The target is a bacterial Gfo/Idh/MocA-like oxidoreductase N-terminal domain-containing protein.

Target sequence, possibly one domain of the protein: MAGTLNWGILGTGRIAGTFARGLAASRSGRLVAVGSRTGEGAERFGEAFGVPRRHASYDALLADDGVEAVYIATPHPAHAEWAIKAAEAGKHVLCEKPLTLNHAEAMVVV

Starting nanobody, numbered sequentially along the chain: DVQLVESGGGLVQPGGSLRLSCAASESIAGILFLAWYRQGPGEQRELVAVIFIVGLTDYADSVKGRFTISRDNAKNMVYLLMSNLRPEDTAVYYCNREDGPPWGQGTQVTVSS

The two are predicted to dock like this:
Amino acid sequence: MAGTLNWGILGTGRIAGTFARGLAASRSGRLVAVGSRTGEGAERFGEAFGVPRRHASYDALLADDGVEAVYIATPHPAHAEWAIKAAEAGKHVLCEKPLTLNHAEAMVVV
Amino acid sequence: DVQLVESGGGLVQPGGSLRLSCAASESIAGILFLAWYRQGPGEQRELVAVIFIVGLTDYADSVKGRFTISRDNAKNMVYLLMSNLRPEDTAVYYCNREDGPPWGQGTQVTVSS
Repeated sequence: MAGTLNWGILGTGRIAGTFARGLAASRSGRLVAVGSRTGEGAERFGEAFGVPRRHASYDALLADDGVEAVYIATPHPAHAEWAIKAAEAGKHVLCEKPLTLNHAEAMVVV
Repeated sequence: DVQLVESGGGLVQPGGSLRLSCAASESIAGILFLAWYRQGPGEQRELVAVIFIVGLTDYADSVKGRFTISRDNAKNMVYLLMSNLRPEDTAVYYCNREDGPPWGQGTQVTVSS
């Protein structure tokens, strides 16, 4: 039975960190990569949460073939752009829906 | 806008237990994460517990093993079960779907020594 997804996190805010800790305590997935807008951001987050691969751009994270699922942890205005790009890269996507629906919903896109 | 209303606070003795409730005005089934925060006297608001829609949870180190966050999507409720309470747990507790404003009125928890 396939049990463990390899997760990437796109963005490095406080709630991204809580997701990283929750995933580390879980049997349902592994955090294998993080992407930030800067190498510095990715390195700080990677050091804090023990993330093996640390990408200096969001595009580099999405190009990482070892990443199967991506949590989009960017500020809300960027969610739709990066959710679409992640889906086009063949990743499962966890993000909130665009604000145009007057509420946020999480979704996973296959 | 989802409205979140905290309740269930009160006065409890050290070592006691309390369950906080957070009632949502709309469905929470699609909300990515829900979290409890607290603010003690003269302190900054701190993140206490978070639950993600995919079931993952995380806790502040000071409460790990004593507090449990849960959600009931059918009732649009989020709970914080607090056990083995200590005087330093005294605070106003807030439920939120944002890591920031807006904040509700919160519910006061007082652990008397």

All structures and effects described here come from computational prediction, not from measurement.

## Trial 1: Position 99

With the starting nanobody as the template, what happens on changing aspartate 99 to asparagine in CDR3?

Result: Predicted affinity is much lower. The binder's Asp99 forms a salt bridge with the target's Arg14 and rests against the target's Ile15, whereas the variant cannot be placed with confidence. Asparagine is about the same size but neutral, which suggests that the negative charge matters.

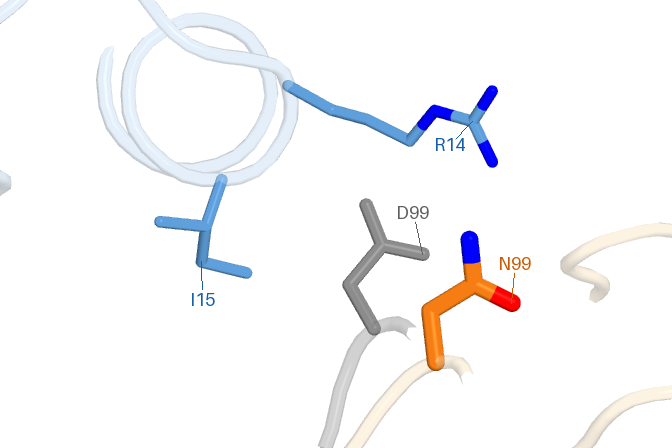
Aspartate 99 to asparagine near the target's Arg14 and Ile15, with the old side chain in gray, the new one in orange and target residues in blue. Each close-up shows one of several predicted models, with close polar atoms joined by dashes; some don't hold up in repeat predictions, and the text doesn't count them.

## Trial 2: Position 32

How does changing leucine 32 to tryptophan in CDR1 affect the design?

Result: The change gives far lower predicted affinity. The binder's Leu32 nestles among the target's strand residues Tyr71, Leu94, Glu96 and Ala106. No reliable binding arrangement emerges with tryptophan, whose rigid double ring is probably too large for that space.

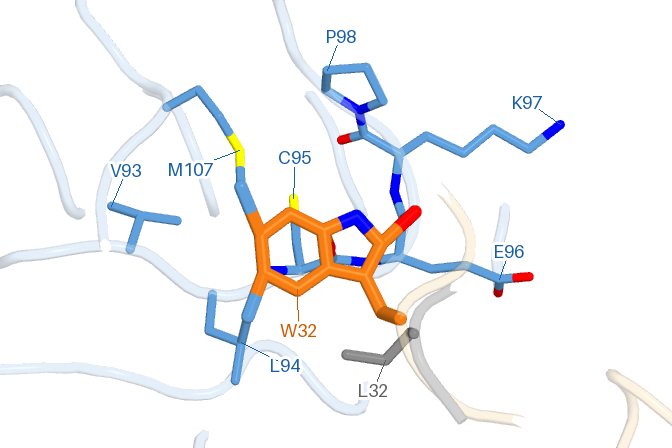
Leucine 32 to tryptophan, with the target's Leu94, Cys95 and Glu96 among the residues shown.

## Trial 3: Position 52

What follows from changing phenylalanine 52 to tyrosine in CDR2?

Result: Predicted affinity ends up far lower, and the variant's placement is uncertain. The binder's Phe52 lies against the target's helical Ile15, Thr18 and Phe19, as well as its Tyr71. Tyrosine adds only a hydroxyl, but that group may lack room or a hydrogen-bond partner in these largely nonpolar surroundings.

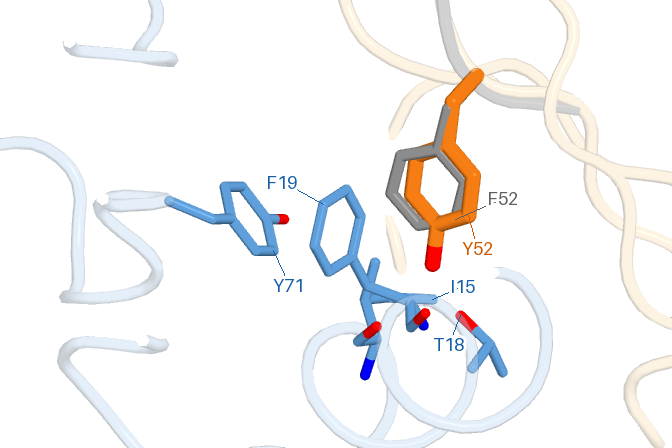
Phenylalanine 52 to tyrosine, overlaid on the template's pose beside the target's Ile15, Thr18, Phe19 and Tyr71.

## Trial 4: Position 54

What is the effect of changing valine 54 to proline in CDR2?

Result: Proline leaves predicted affinity much lower. The binder's Val54 makes a hydrophobic contact with the target's Leu94, and the variant has no dependable pose. Although proline is also nonpolar, it restricts the backbone and lacks an amide hydrogen, so it may distort the loop.

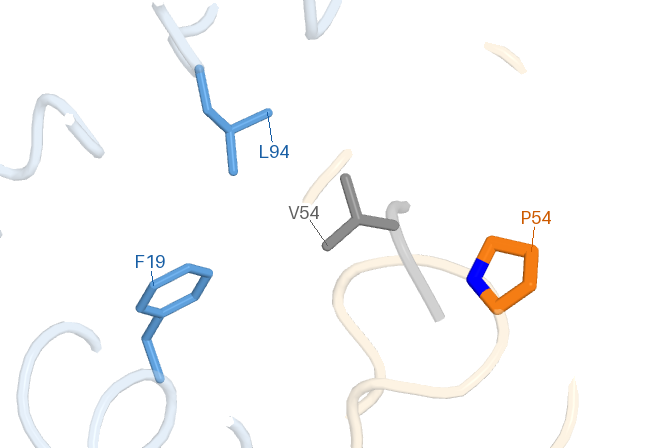
Valine 54 to proline, overlaid on the template's pose near the target's Phe19 and Leu94.

## Trial 5: Position 52

How does the design respond to changing phenylalanine 52 to valine?

Result: Predicted affinity is lower by a wide margin, with no trustworthy model of the complex. Valine is hydrophobic but probably too short to span the target's Ile15, Thr18, Phe19 and Tyr71 as the phenyl ring does. Together with the tyrosine variant, this suggests that both shape and nonpolar character count.

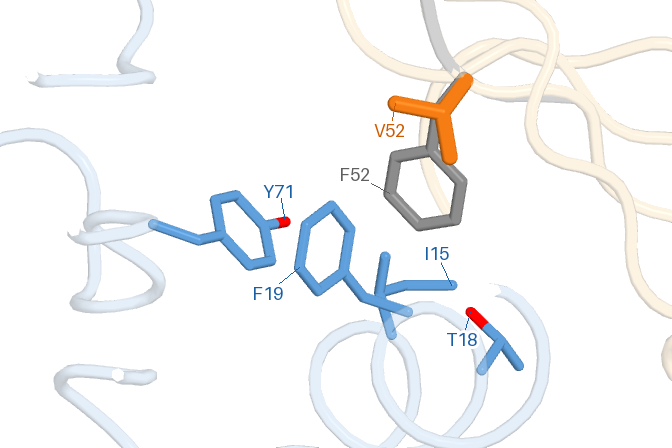
Phenylalanine 52 to valine, overlaid on the template's pose with the target's Ile15, Thr18, Phe19 and Tyr71.

## Trial 6: Position 30

What happens on changing glycine 30 to valine in CDR1?

Result: Predicted affinity is higher, and this variant becomes the template. The binder's Gly30 makes a backbone-to-backbone hydrogen bond with the target's Ala106. Val30 keeps that bond and adds side-chain contact with the target's Glu105. The extra packing may explain the gain, and valine's preference for an extended backbone may also suit pairing with a target strand.

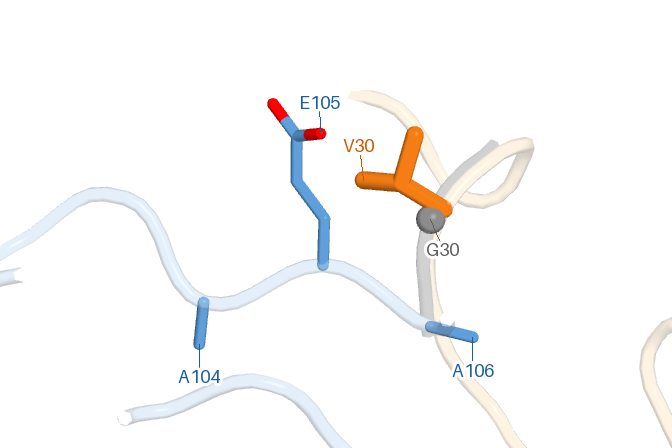
Glycine 30 to valine alongside the target's Ala104, Glu105 and Ala106.

## Trial 7: Position 52

In the Val30 template, what comes of changing phenylalanine 52 to tryptophan?

Result: The variant has much lower predicted affinity and no convincing pose. Tryptophan is aromatic, like the binder's Phe52, but its larger ring probably crowds the site formed by the target's Ile15, Thr18, Phe19 and Tyr71. Aromatic character alone does not appear sufficient.

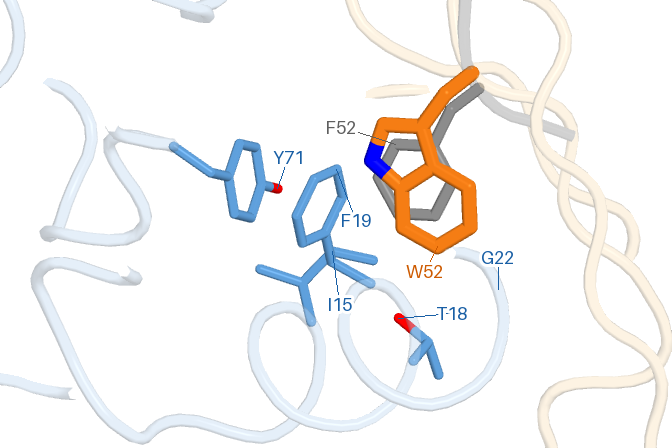
Phenylalanine 52 to tryptophan among the target's Ile15, Thr18, Phe19, Gly22 and Tyr71.

## Trial 8: Position 58

What does changing aspartate 58 to phenylalanine in CDR2 do?

Result: It makes predicted affinity far lower. The binder's Asp58 touches the target's Thr18 and Arg21 and forms a salt bridge with that arginine. The variant's position on the target is unresolved. Phenylalanine removes the charge and adds bulk, and either could be responsible.

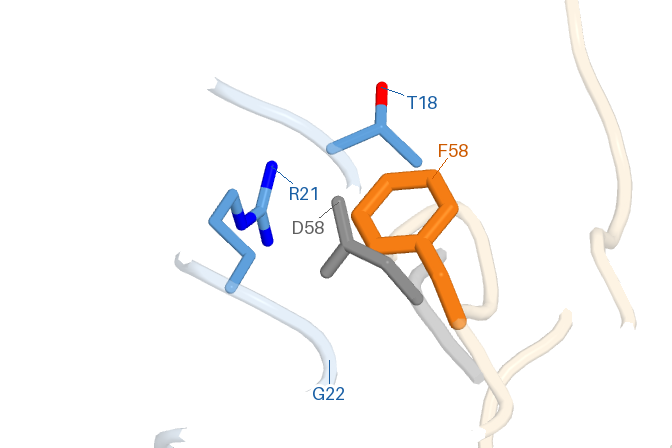
Aspartate 58 to phenylalanine near the target's Thr18, Arg21 and Gly22.

## Trial 9: Position 99

How does the design fare on changing aspartate 99 to glutamate?

Result: Predicted affinity is much lower. The binder's Glu99 still touches the target's Arg14 and Ile15, but the salt bridge that Asp99 makes with Arg14 is gone. The charge is unchanged, so the likely problem is the extra methylene, which moves the carboxylate out of position.

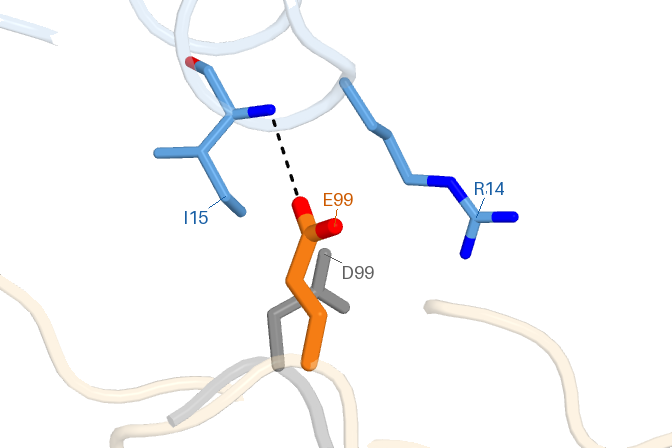
Aspartate 99 to glutamate beside the target's Arg14 and Ile15.

## Trial 10: Position 59

What is the effect of changing tyrosine 59 to histidine in CDR2?

Result: Histidine gives higher predicted affinity and joins Val30 in the template. Before the change, the binder's Tyr59 has no consistent contact with the target, whereas His59 hydrogen-bonds through its backbone to the target's Arg21. Tyr59 makes that same bond in the starting design, so it is not unique to histidine. The smaller side chain may help indirectly by letting the backbone settle, though the contacts do not show how.

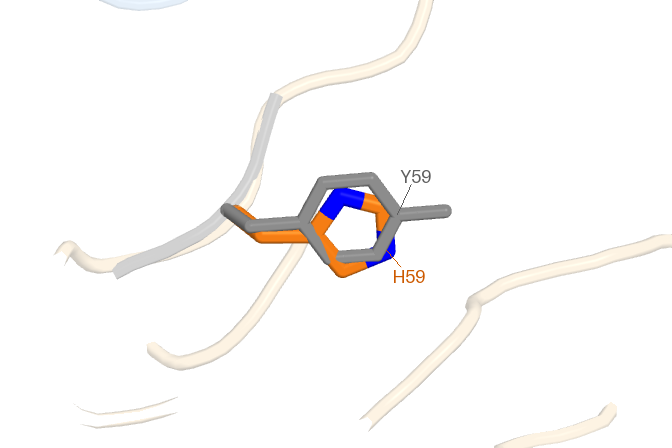
Tyrosine 59 to histidine, with no target residue near enough to be drawn.

## Trial 11: Position 99

With Val30 and His59 in place, what follows from changing aspartate 99 to glutamate?

Result: Predicted affinity comes out far lower. The binder's Glu99 retains contact with the target's Ile15 but loses the salt bridge to Arg14. Elsewhere, the binder's Leu32 leaves the target's Ala106 and touches its Cys95, hinting at a shift in the interface. In both templates, the longer acid seems unable to reproduce aspartate's geometry.

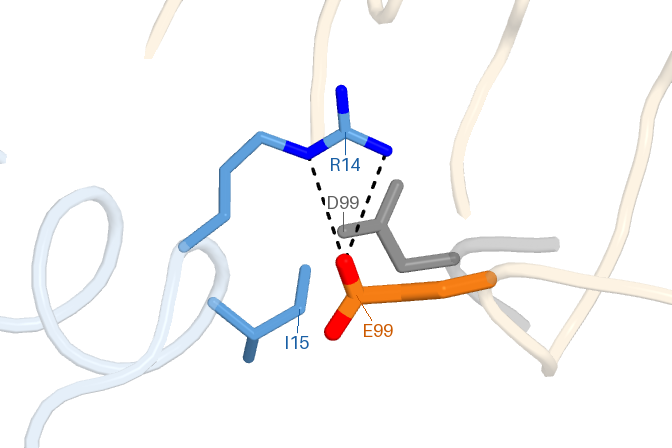
Aspartate 99 to glutamate, shown with the target's Arg14 and Ile15.

## Trial 12: Position 52

What happens on changing phenylalanine 52 to tryptophan in this template?

Result: Much lower predicted affinity follows, again without a reliable pose. The binder's Phe52 still sits against the target's Ile15, Thr18, Phe19 and Tyr71 in the template. With smaller, larger and more polar replacements all faring poorly, this site appears closely matched to a plain phenyl ring.

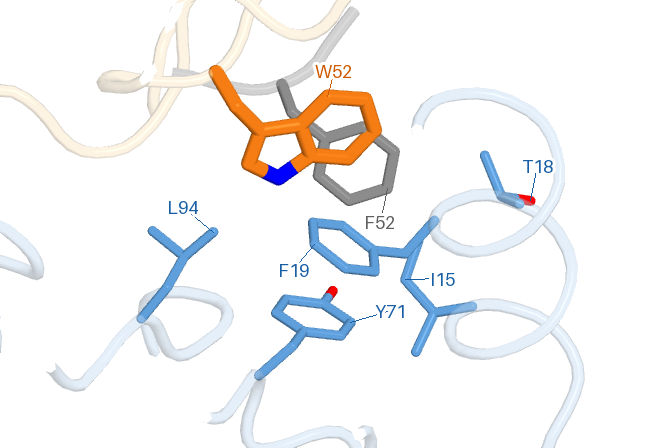
Phenylalanine 52 to tryptophan with the target's Ile15, Thr18, Phe19, Tyr71 and Leu94.

## Trial 13: Position 58

Now that histidine is its neighbor, what comes of changing aspartate 58 to phenylalanine?

Result: Predicted affinity is far lower here too, and the complex cannot be modelled confidently. The binder's Asp58 still pairs with the target's Arg21 and touches its Thr18. An aromatic ring can stack against arginine, but that apparently does not substitute for the salt bridge at this site.

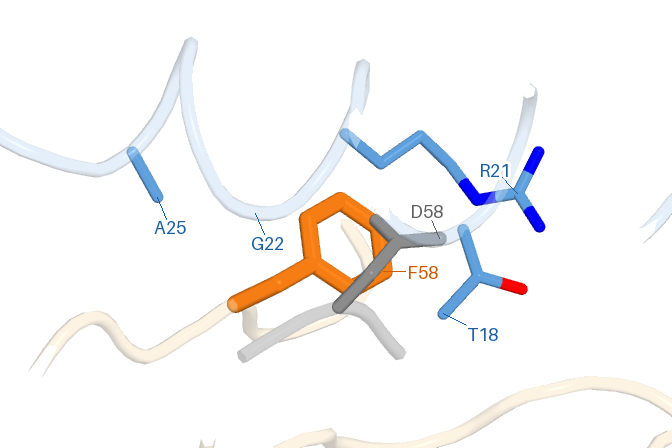
Aspartate 58 to phenylalanine near the target's Thr18, Arg21, Gly22 and Ala25.

## Trial 14: Position 58

How does changing aspartate 58 to leucine affect the design?

Result: Leucine brings much lower predicted affinity and an uncertain pose. It is closer to aspartate in size and branching than phenylalanine is, yet it likewise cannot form a salt bridge with the target's Arg21. This points to the loss of the carboxylate, more than bulk alone, as the shared cause.

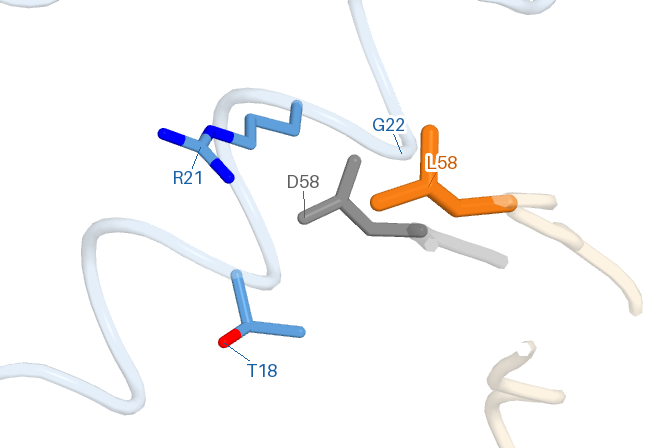
Aspartate 58 to leucine beside the target's Thr18, Arg21 and Gly22.

## Trial 15: Position 53

What does changing isoleucine 53 to glycine in CDR2 do?

Result: Predicted affinity is substantially lower. The binder's Ile53 rests on the target's Ala106, and without it no clear binding arrangement emerges. Glycine removes that nonpolar contact and frees the backbone, which may also unsettle the binder's neighboring Phe52 and Val54.

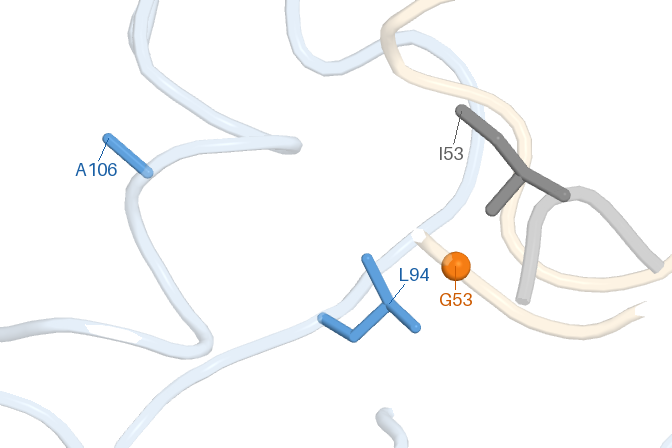
Isoleucine 53 to glycine near the target's Leu94 and Ala106.

## Trial 16: Position 99

What follows from changing aspartate 99 to leucine?

Result: The design has far lower predicted affinity and no dependable placement. Leucine could in principle pack against the target's Ile15, but it cannot replace the salt bridge to Arg14. Taken with asparagine and glutamate, it suggests that this position needs both a negative charge and a short reach.

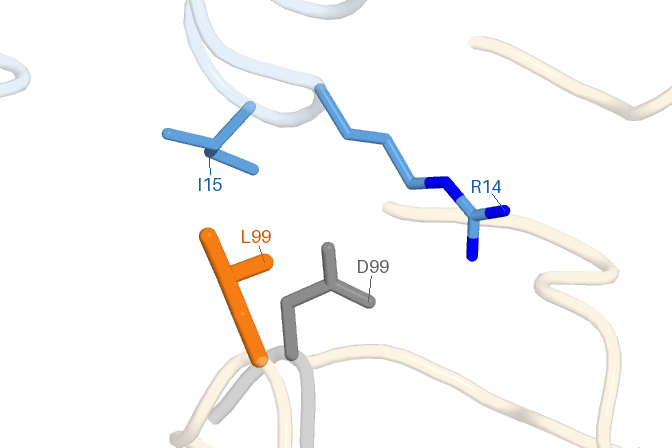
Aspartate 99 to leucine next to the target's Arg14 and Ile15.

## Trial 17: Position 56

What is the effect of changing leucine 56 to phenylalanine in CDR2?

Result: Predicted affinity is lower, so the template keeps leucine. The binder's Leu56 lies against the target's Phe19, Gly22 and Leu23. Phe56 keeps those contacts and also reaches the target's loop residue Ser26, but the salt bridge between the binder's Asp61 and the target's Arg21 disappears. The larger ring may nudge the binder along the helix, costing more than the added contact is worth.

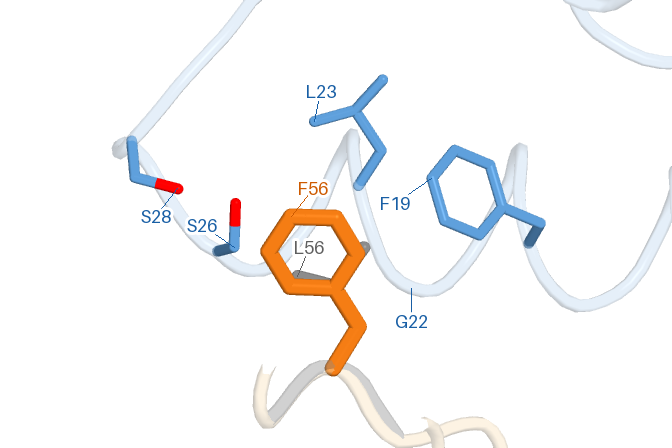
Leucine 56 to phenylalanine with the target's Phe19, Gly22, Leu23, Ser26 and Ser28.

## What the target wants

The best design combines glycine 30 to valine with tyrosine 59 to histidine. Its predicted affinity is much higher than that of the starting nanobody, and its modelled interface is moderately confident.

Final sequence: DVQLVESGGGLVQPGGSLRLSCAASESIAVILFLAWYRQGPGEQRELVAVIFIVGLTDHADSVKGRFTISRDNAKNMVYLLMSNLRPEDTAVYYCNREDGPPWGQGTQVTVSS

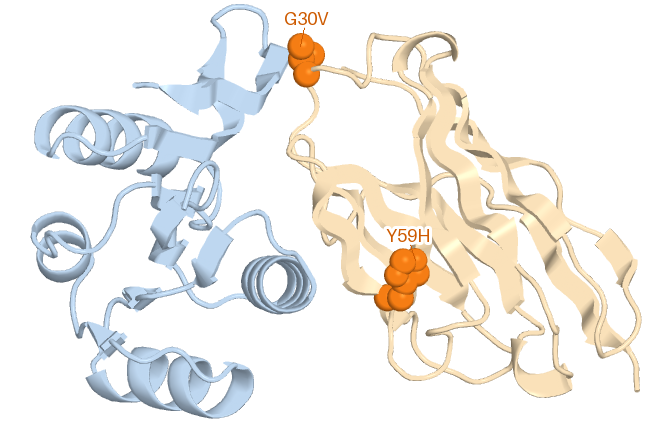
The whole final complex, with the target in pale blue, the binder in pale orange and the changed side chains, Val30 and His59, as orange spheres.

The predictions favor a closely fitted nonpolar center. On the binder, that means phenylalanine at 52 against the target's Ile15, Thr18, Phe19 and Tyr71, leucine at 56 along the same helix, and aliphatic Leu32, Ile53 and Val54 against the target's strands. Valine at 30 adds packing on the target's Glu105 while keeping the backbone bond to Ala106.

Around this center, they favor aspartates at binder positions 58 and 99, facing the target's Arg21 and Arg14 respectively, and histidine at 59, whose backbone bonds to Arg21. The binder's Asp61 and Arg97 also form modelled salt bridges, with the target's Arg21 and Glu96 respectively, though neither position is varied here.

The predictions disfavor larger rings at 32, 52 and 56, a hydroxyl or a short side chain at 52, glycine at 53 and proline at 54. They also argue against hydrophobic replacements for the aspartates at 58 and 99, and against even asparagine or glutamate at 99.